# Nanobody mutations at a cytidine deaminase interface

Target, cytidine deaminase from an Acidobacteriota bacterium: MSNVPLLELKKLIARAYAPYSDFKVAVIIRDRNGKVANGVNVENASYGLTSCAERNAVFSFVANGLEKPAELFLYTETEAFTAPCGACRQVLMEFDPNLPIVMINRDGEEKRVGIRELVPMPFGPEDLDDAK

Starting nanobody (VHH): QVQLQESGGGLVQAGGSLRLSCAASGSSISLYSVGWYRQAPGKLRELVAAIFTDGSTEYADSVKGRFTISRDNAKNTVYLQMNSLKAEDTAVYYCNASQMVGSYVPFYWGQGTQVTVSS

Folding the sequences together gives this model.
């Protein structure tokens, strides 16, 4: 049986602040003890100040005193799977370079990768460099 | 904690209807978001309908207008009314209940009920 908290991700994503792109992302990180920390993206009109859901979830994870992360669930209301951006990959690698990433689409379909395996994912410098 | 038991599956002709039940015990179903999922052989499991604690609902595009999710708190049960059934609706249907409690997201699955739509 899937352990993805899809309905809670759907509730969480409604809280994302994305007035400029309309692209909302929700993240739940579960630690090895079953505790969770959450994040949604929070955009800024100055795009370099936008904070991604993954980063916000890591900040919450640390601030709430959670231990070693076990899984990260990344949810978008899109048909395609969304991989973490480069900045967020760097943040996640600092935590655990072997962290399982579970990407979930609008229909609840899952794609599971490790953070290191995301190199073959479609991600180019233009996804972030244009915003800097 | 909550335990979930699905029922109401079976064999039905295309164009027919079925009502699935997800009966909860051990806790009030009103405390949970509840989703109906389905999985056909060789396919990924997909969410088909959800009802949230505030009463709002969501449906997969493939079932909109044909399926209705509802909750009866007095019977501690969530229903999936499936109308205008098609062969592609053939699958095992599962219910799932979840909630956020402090820093935990407990969630629970039923054992599943088979729906088979003959053409």
């Amino acid at each position: 049986m899937s352990n993805v908290p899809l309905l809670e991700l759907k509730k969480l994503i409604a809280r994302a602040y994305a007035p400029y792109s309309d692209f909302k992302v929700a993240v739940i990180i579960r630690d090895r003890n079953g505790k969770v920390a959450n994040g949604v993206n929070v955009e800024n009109a100055s795009y370099g100040l936008t904070s991604c859901a993954e980063r916000n979830a890591v900040f919450s994870f640390v601030a709430n005193g959670l231990e070693k992360p076990a899984e990260l669930f990344l949810y978008t209301e899109t048909e395609a799977f969304t991989a973490p951006c480069g900045a967020c990959r760097q943040v996640l690698m600092e935590f655990d370079p072997n962290l399982p990433i579970v990407m979930i689409n609008r229909d609840g379909e899952e794609k599971r990768v490790g953070i290191r395996e995301l190199v073959p994912m479609p991600f180019g410098p233009e996804d972030l460099d244009d915003a800097k | 904690q909550v335990q979930l038991q699905e029922s109401g599956g079976g064999l039905v002709q295309a164009g027919g209807s079925l009502r699935l039940s997800c009966a909860a015990s051990g806790s009030s179903i009103s405390l949970y978001s509840v989703g109906w999922y389905r999985q056909a052989p060789g396919k990924l499991r997909e969410l088909v309908a959800a009802i949230f604690t505030d009463g709002s609902t969501e449906y997969a595009d493939s079932v909109k207008g044909r399926f209705t999710i509802s909750r009866d708190n007095a019977k501690n049960t969530v229903y999936l009314q499936m109308n205008s059934l098609k062969a592609e609706d053939t699958a095992v249907y599962y219910c799932n209940a979840s909630q956020m409690v402090g820093s935990y997201v407990p969630f629970y699955w039923g054992q599943g009920t088979q729906v088979t739509v003959s053409s």

The site centers on the target's N-terminal helix, which presents hydrophobic L6 and L7 beside charged E8, K10 and K11. It extends to the target's first residues, strand G34–V36 and segment D107–E109. The binder's CDR1, CDR2 and framework meet the helix, while CDR3 reaches both helix and strand. Numbering is sequential along each chain.

All structures and binding effects are computed, and none has been tested experimentally. Each step is compared with the working design, the best so far.

## 1. S103Y

S103Y ranks about the same as the starting design. The tyrosine, in CDR3, keeps the backbone hydrogen bond to target V36 and adds packing against target K35 and N64. This brings no evident gain, so serine stays.

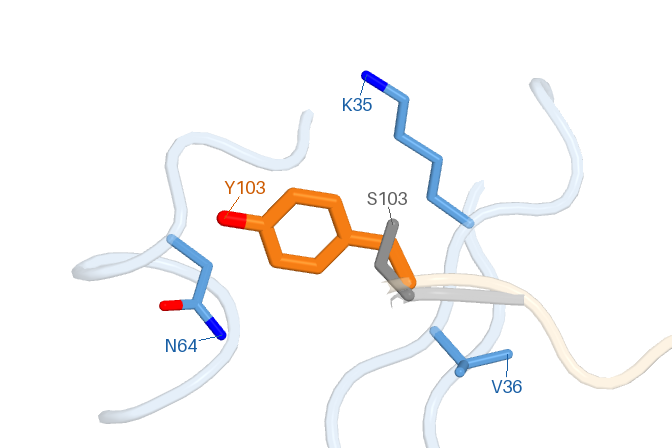
S103Y near target K35, V36 and N64, with the old side chain gray, the new one orange and target residues blue. Here and below, any dashes link polar atoms that lie close in one sampled model; the discussion ignores those that don't recur across predictions.

## 2. S33I

With S33I, computed binding goes down sharply. The CDR1 serine rests against target L7, whereas the isoleucine variant cannot be placed reliably on the target. A bulkier, branched side chain may crowd the helix, and the mutation is dropped.

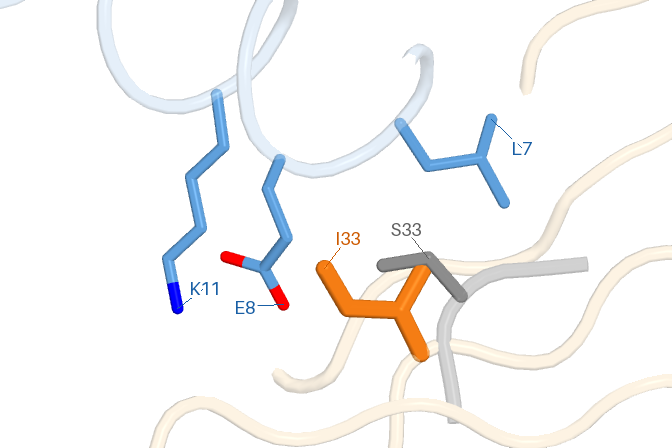
S33I beside target L7, E8 and K11.

## 3. S103K+Y104H

S103K+Y104H ranks worse. In CDR3, the lysine keeps the backbone bond to target V36, packs against target K35 and N64, and hydrogen-bonds to the latter's backbone. The histidine retains the tyrosine's contact with target K35 but loses target G34. That loss may outweigh the additions, although neither mutation is tested alone. Neither is kept.

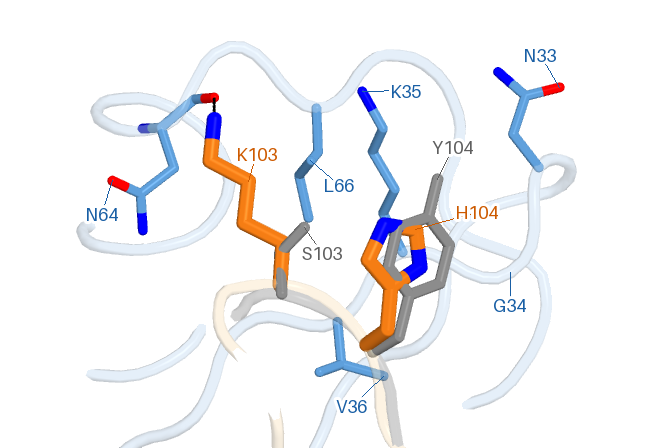
S103K+Y104H with target G34, K35, V36 and N64.

## 4. G35F+S98Y

The pair G35F+S98Y ranks far worse and is discarded. Binder G35, in CDR1, only grazes target L7, and binder S98, in CDR3, hydrogen-bonds to target E8. With both replaced, no dependable binding arrangement emerges. Either aromatic ring could take up space that the helix needs.

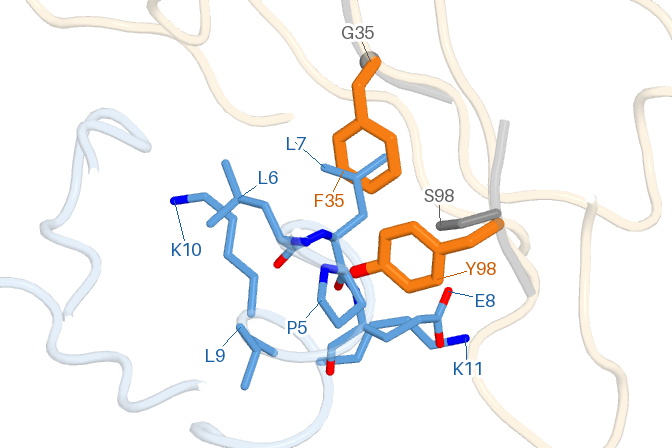
G35F+S98Y overlaid on the earlier design's pose, near target L6, L7 and E8.

## 5. S33L

Computed binding goes down with S33L. Where serine touches only target L7, leucine also reaches target E8 and K11, and the binder's M100 backbone gains a hydrogen bond to target E8. However, binder F52, Y94 and S98 lose their respective contacts with target L7, M1 and E8. As with isoleucine, hydrophobic bulk here appears to disturb the surrounding fit. Serine remains.

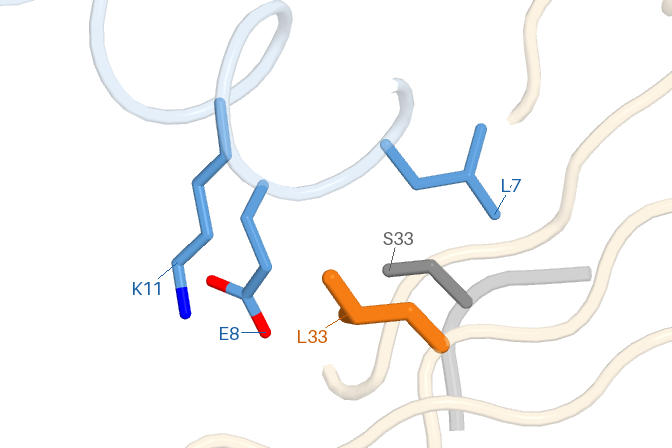
S33L beside target L7, E8 and K11.

## 6. V105I

V105I ranks better and becomes the working design. The CDR3 valine sits against target P5, E8 and V36, between helix and strand. Isoleucine keeps these contacts and also reaches target I28, suggesting that its extra carbon fills this largely hydrophobic recess more completely.

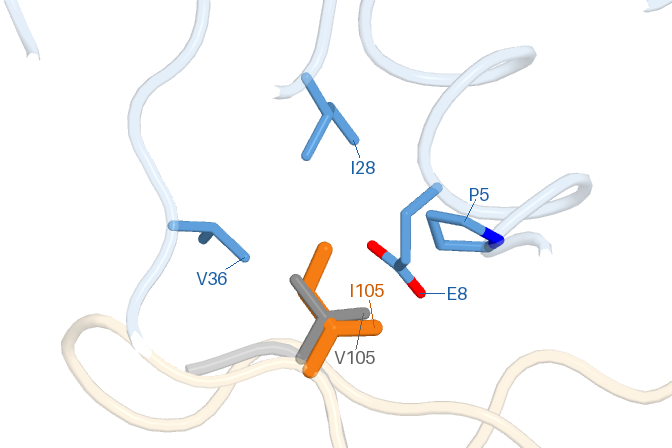
V105I among target P5, E8, I28 and V36.

## 7. S103E

S103E leaves computed binding essentially unchanged. Glutamate preserves the backbone bond to target V36 and adds packing and a salt bridge with target K35. The cost of taking these charges partly out of water may offset their attraction. The mutation is not adopted.

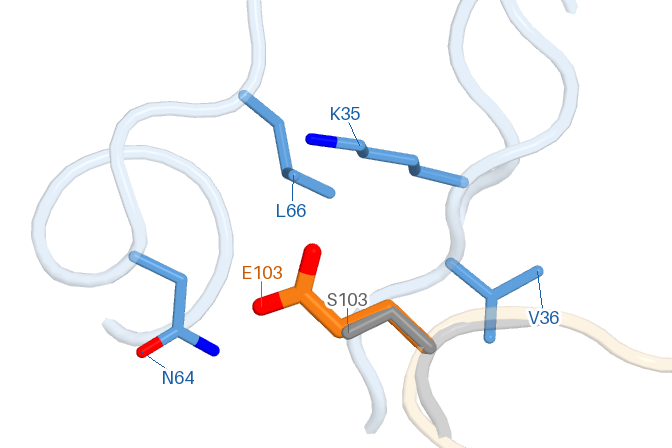
S103E with target K35, V36, N64 and L66.

## 8. G35Y

G35Y ranks far worse, so glycine stays. Glycine lies just within reach of target L7, and tyrosine in its place leaves no credible model of the complex. This single mutation suggests that the absence of a side chain makes room for the helix.

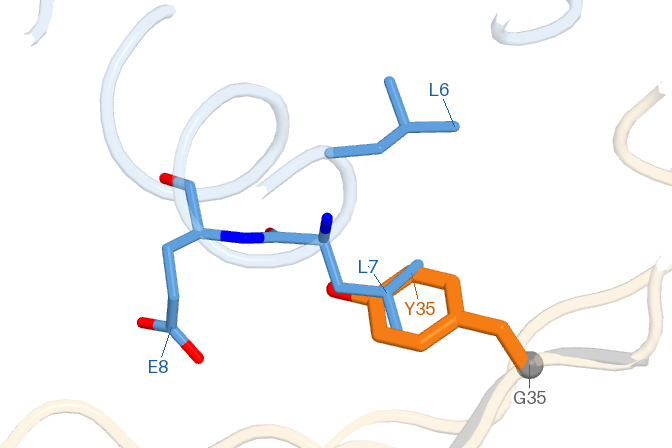
G35Y overlaid on the earlier design's pose, near target L6, L7 and E8.

## 9. S103N

The ranking holds steady with S103N, which is not kept. Asparagine adds packing against target K35 and retains the backbone bond to target V36, while binder F107 loses contact with target V4. That bond survives every substitution here, so position 103 seems to contribute mainly through its backbone.

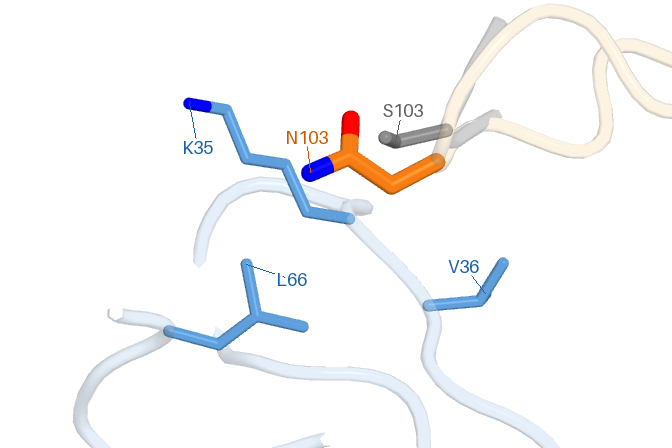
S103N with target K35, V36 and L66.

## 10. E58W

E58W makes no appreciable difference to computed binding. The CDR2 glutamate forms a salt bridge with target K10 but lies near the similarly charged target E77. Tryptophan exchanges both interactions for packing against that lysine, and binder T53 gains a hydrogen bond to target K11. Gains and losses plausibly cancel, and glutamate remains.

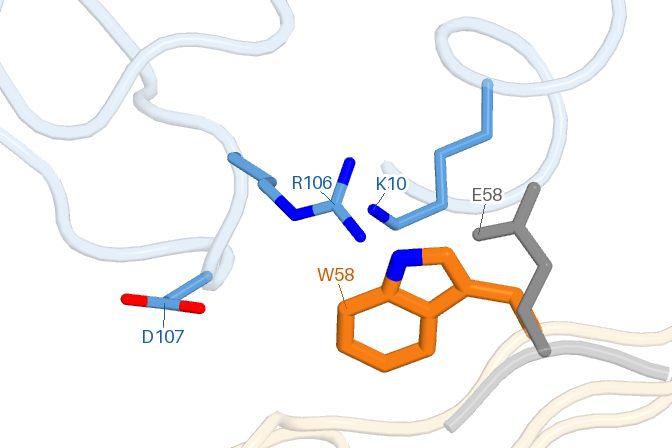
E58W near target K10, R106 and D107.

## 11. M100R+I105Q

Computed binding goes down steeply with M100R+I105Q. Beforehand, binder M100 in CDR3 lightly brushes target E8, V36 and N38, while binder I105 fills the recess between helix and strand. The variant's position on the target is uncertain. Burying a polar glutamine could be costly, but the long, charged arginine may also interfere. Both are discarded.

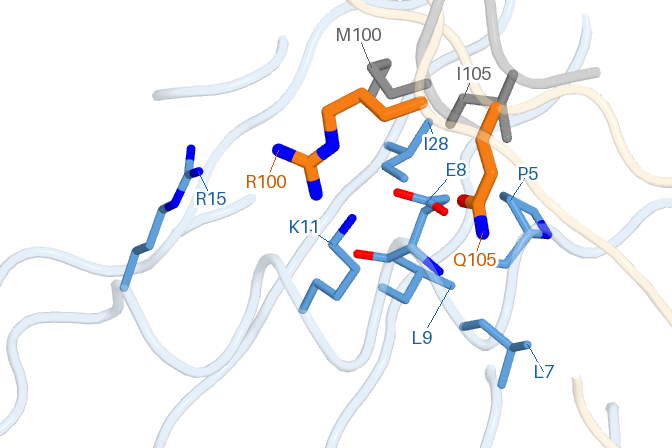
M100R+I105Q overlaid on the earlier design's pose, near target P5, E8, K11, R15 and I28.

## 12. S33D+F107T

S33D+F107T ranks better, and both mutations join V105I in the working design. Aspartate keeps the serine's contact with target L7 and adds packing and a salt bridge with target K11, despite the nearby negative charge of target E8. In CDR3, threonine gives up the phenylalanine's contacts with target N3, V4 and P5 and forms no lasting replacement.

Elsewhere, binder M100 gains packing against target E8, binder S98 loses its hydrogen bond to that residue, and binder I105 no longer reaches target I28. The salt bridge is a plausible source of the gain, but the two mutations' effects cannot be separated.

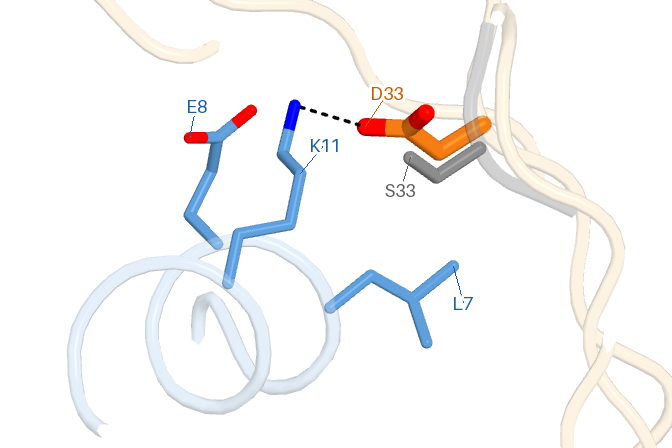
S33D beside target L7, E8 and K11.

## 13. A50N

A50N ranks far worse and is dropped. The CDR2 alanine makes only marginal contact with target L7, yet the asparagine variant has no well-defined placement. A larger, polar group probably fits poorly so close to this leucine.

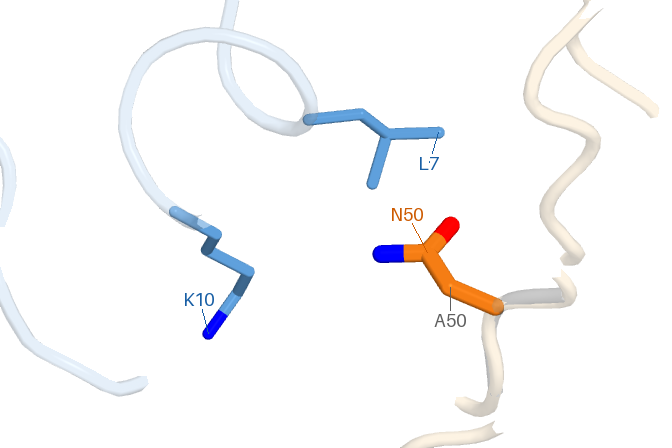
A50N overlaid on the earlier design's pose, near target L7 and K10.

## 14. G35S+I105V

With G35S+I105V, computed binding goes down by a wide margin. In the working design, binder G35 skims target L7 and binder I105 contacts target P5, E8 and V36; the variant yields no trustworthy complex. Because the starting design accommodates valine, the serine is the likelier cause, though this step does not isolate it. Neither mutation is retained.

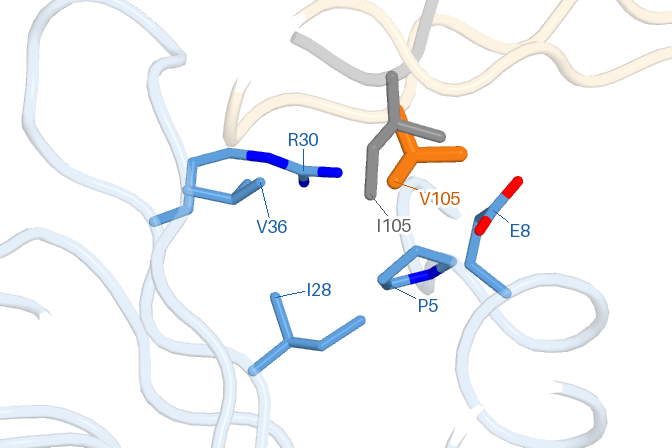
I105V overlaid on the earlier design's pose, among target P5, E8, I28, R30 and V36.

## 15. F52S+Y104H

F52S+Y104H ranks far worse and is set aside. The CDR2 phenylalanine covers target L7 and K11, whereas serine scarcely reaches the lysine. Histidine keeps the tyrosine's contacts with target G34 and K35 and adds a hydrogen bond to the target's N33 backbone.

Framework contacts also shift: binder L47 loses target L7, binder L44 gains target F81, binder R45 forms a salt bridge with target E110, and binder E46 approaches the like-charged target D107. Lost packing around target L7 may explain the decline, although Y104H also features in the unfavorable pair of step 3.

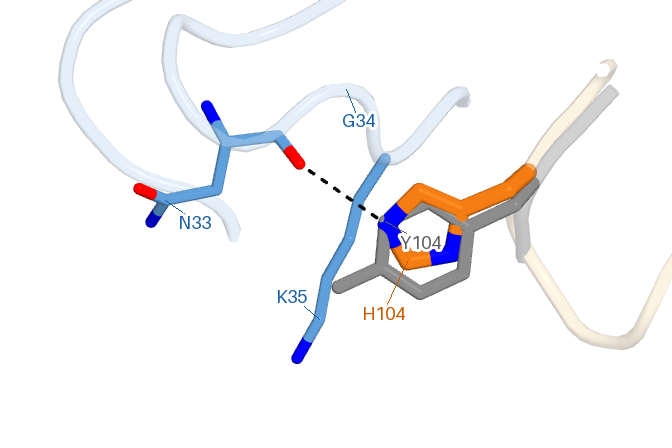
Y104H with target N33, G34 and K35.

## 16. F52Y

F52Y ranks about level with the working design, which stays unchanged. Tyrosine preserves the packing against target L7 and K11, suggesting that the ring matters more than the added hydroxyl. Binder A50 gains contact with target L7, while binder E46 comes near the like-charged target E109.

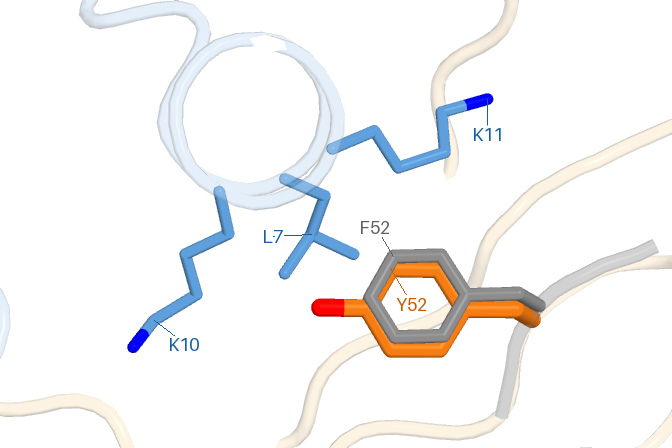
F52Y beside target L7, K10 and K11.

## Final design

The best design carries S33D+V105I+F107T: QVQLQESGGGLVQAGGSLRLSCAASGSSISLYDVGWYRQAPGKLRELVAAIFTDGSTEYADSVKGRFTISRDNAKNTVYLQMNSLKAEDTAVYYCNASQMVGSYIPTYWGQGTQVTVSS

It ranks far better than the starting design, and its interface is predicted with moderate confidence.

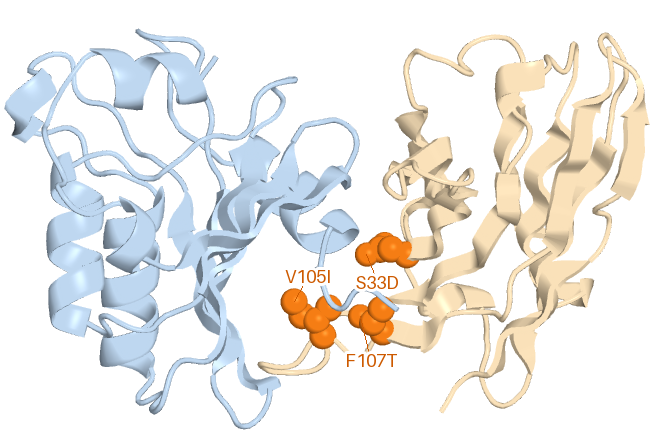
The final complex, with the target pale blue, the binder pale orange and the side chains of S33D+V105I+F107T as orange spheres.

## What this target wants from a binder

The predictions favor a close hydrophobic fit around target L6 and L7, supplied by binder Y37, L47 and an aromatic ring at position 52. Nearby, they favor glycine at binder position 35 and alanine at 50, where sparse contact does not appear to mean spare room. Binder D33 and E58 pair with target K11 and K10, respectively, although the aspartate's benefit is seen only alongside F107T, and tryptophan does about as well at 58.

In CDR3, the models favor isoleucine at 105 and a backbone hydrogen bond from 103 to target V36, with little side-chain preference among the single mutations at 103. Binder M100 and Y104 add packing along the strand. Framework L44 contacts target E109, and framework Y94 and W109 hold the target's N-terminus, though none of these three is varied.

The predictions argue against enlarging binder position 35, asparagine at 50 and bulky aliphatic residues at 33. With less certainty, because the mutations come in pairs, they also disfavor removing the ring at 52, histidine at 104 and glutamine at 105.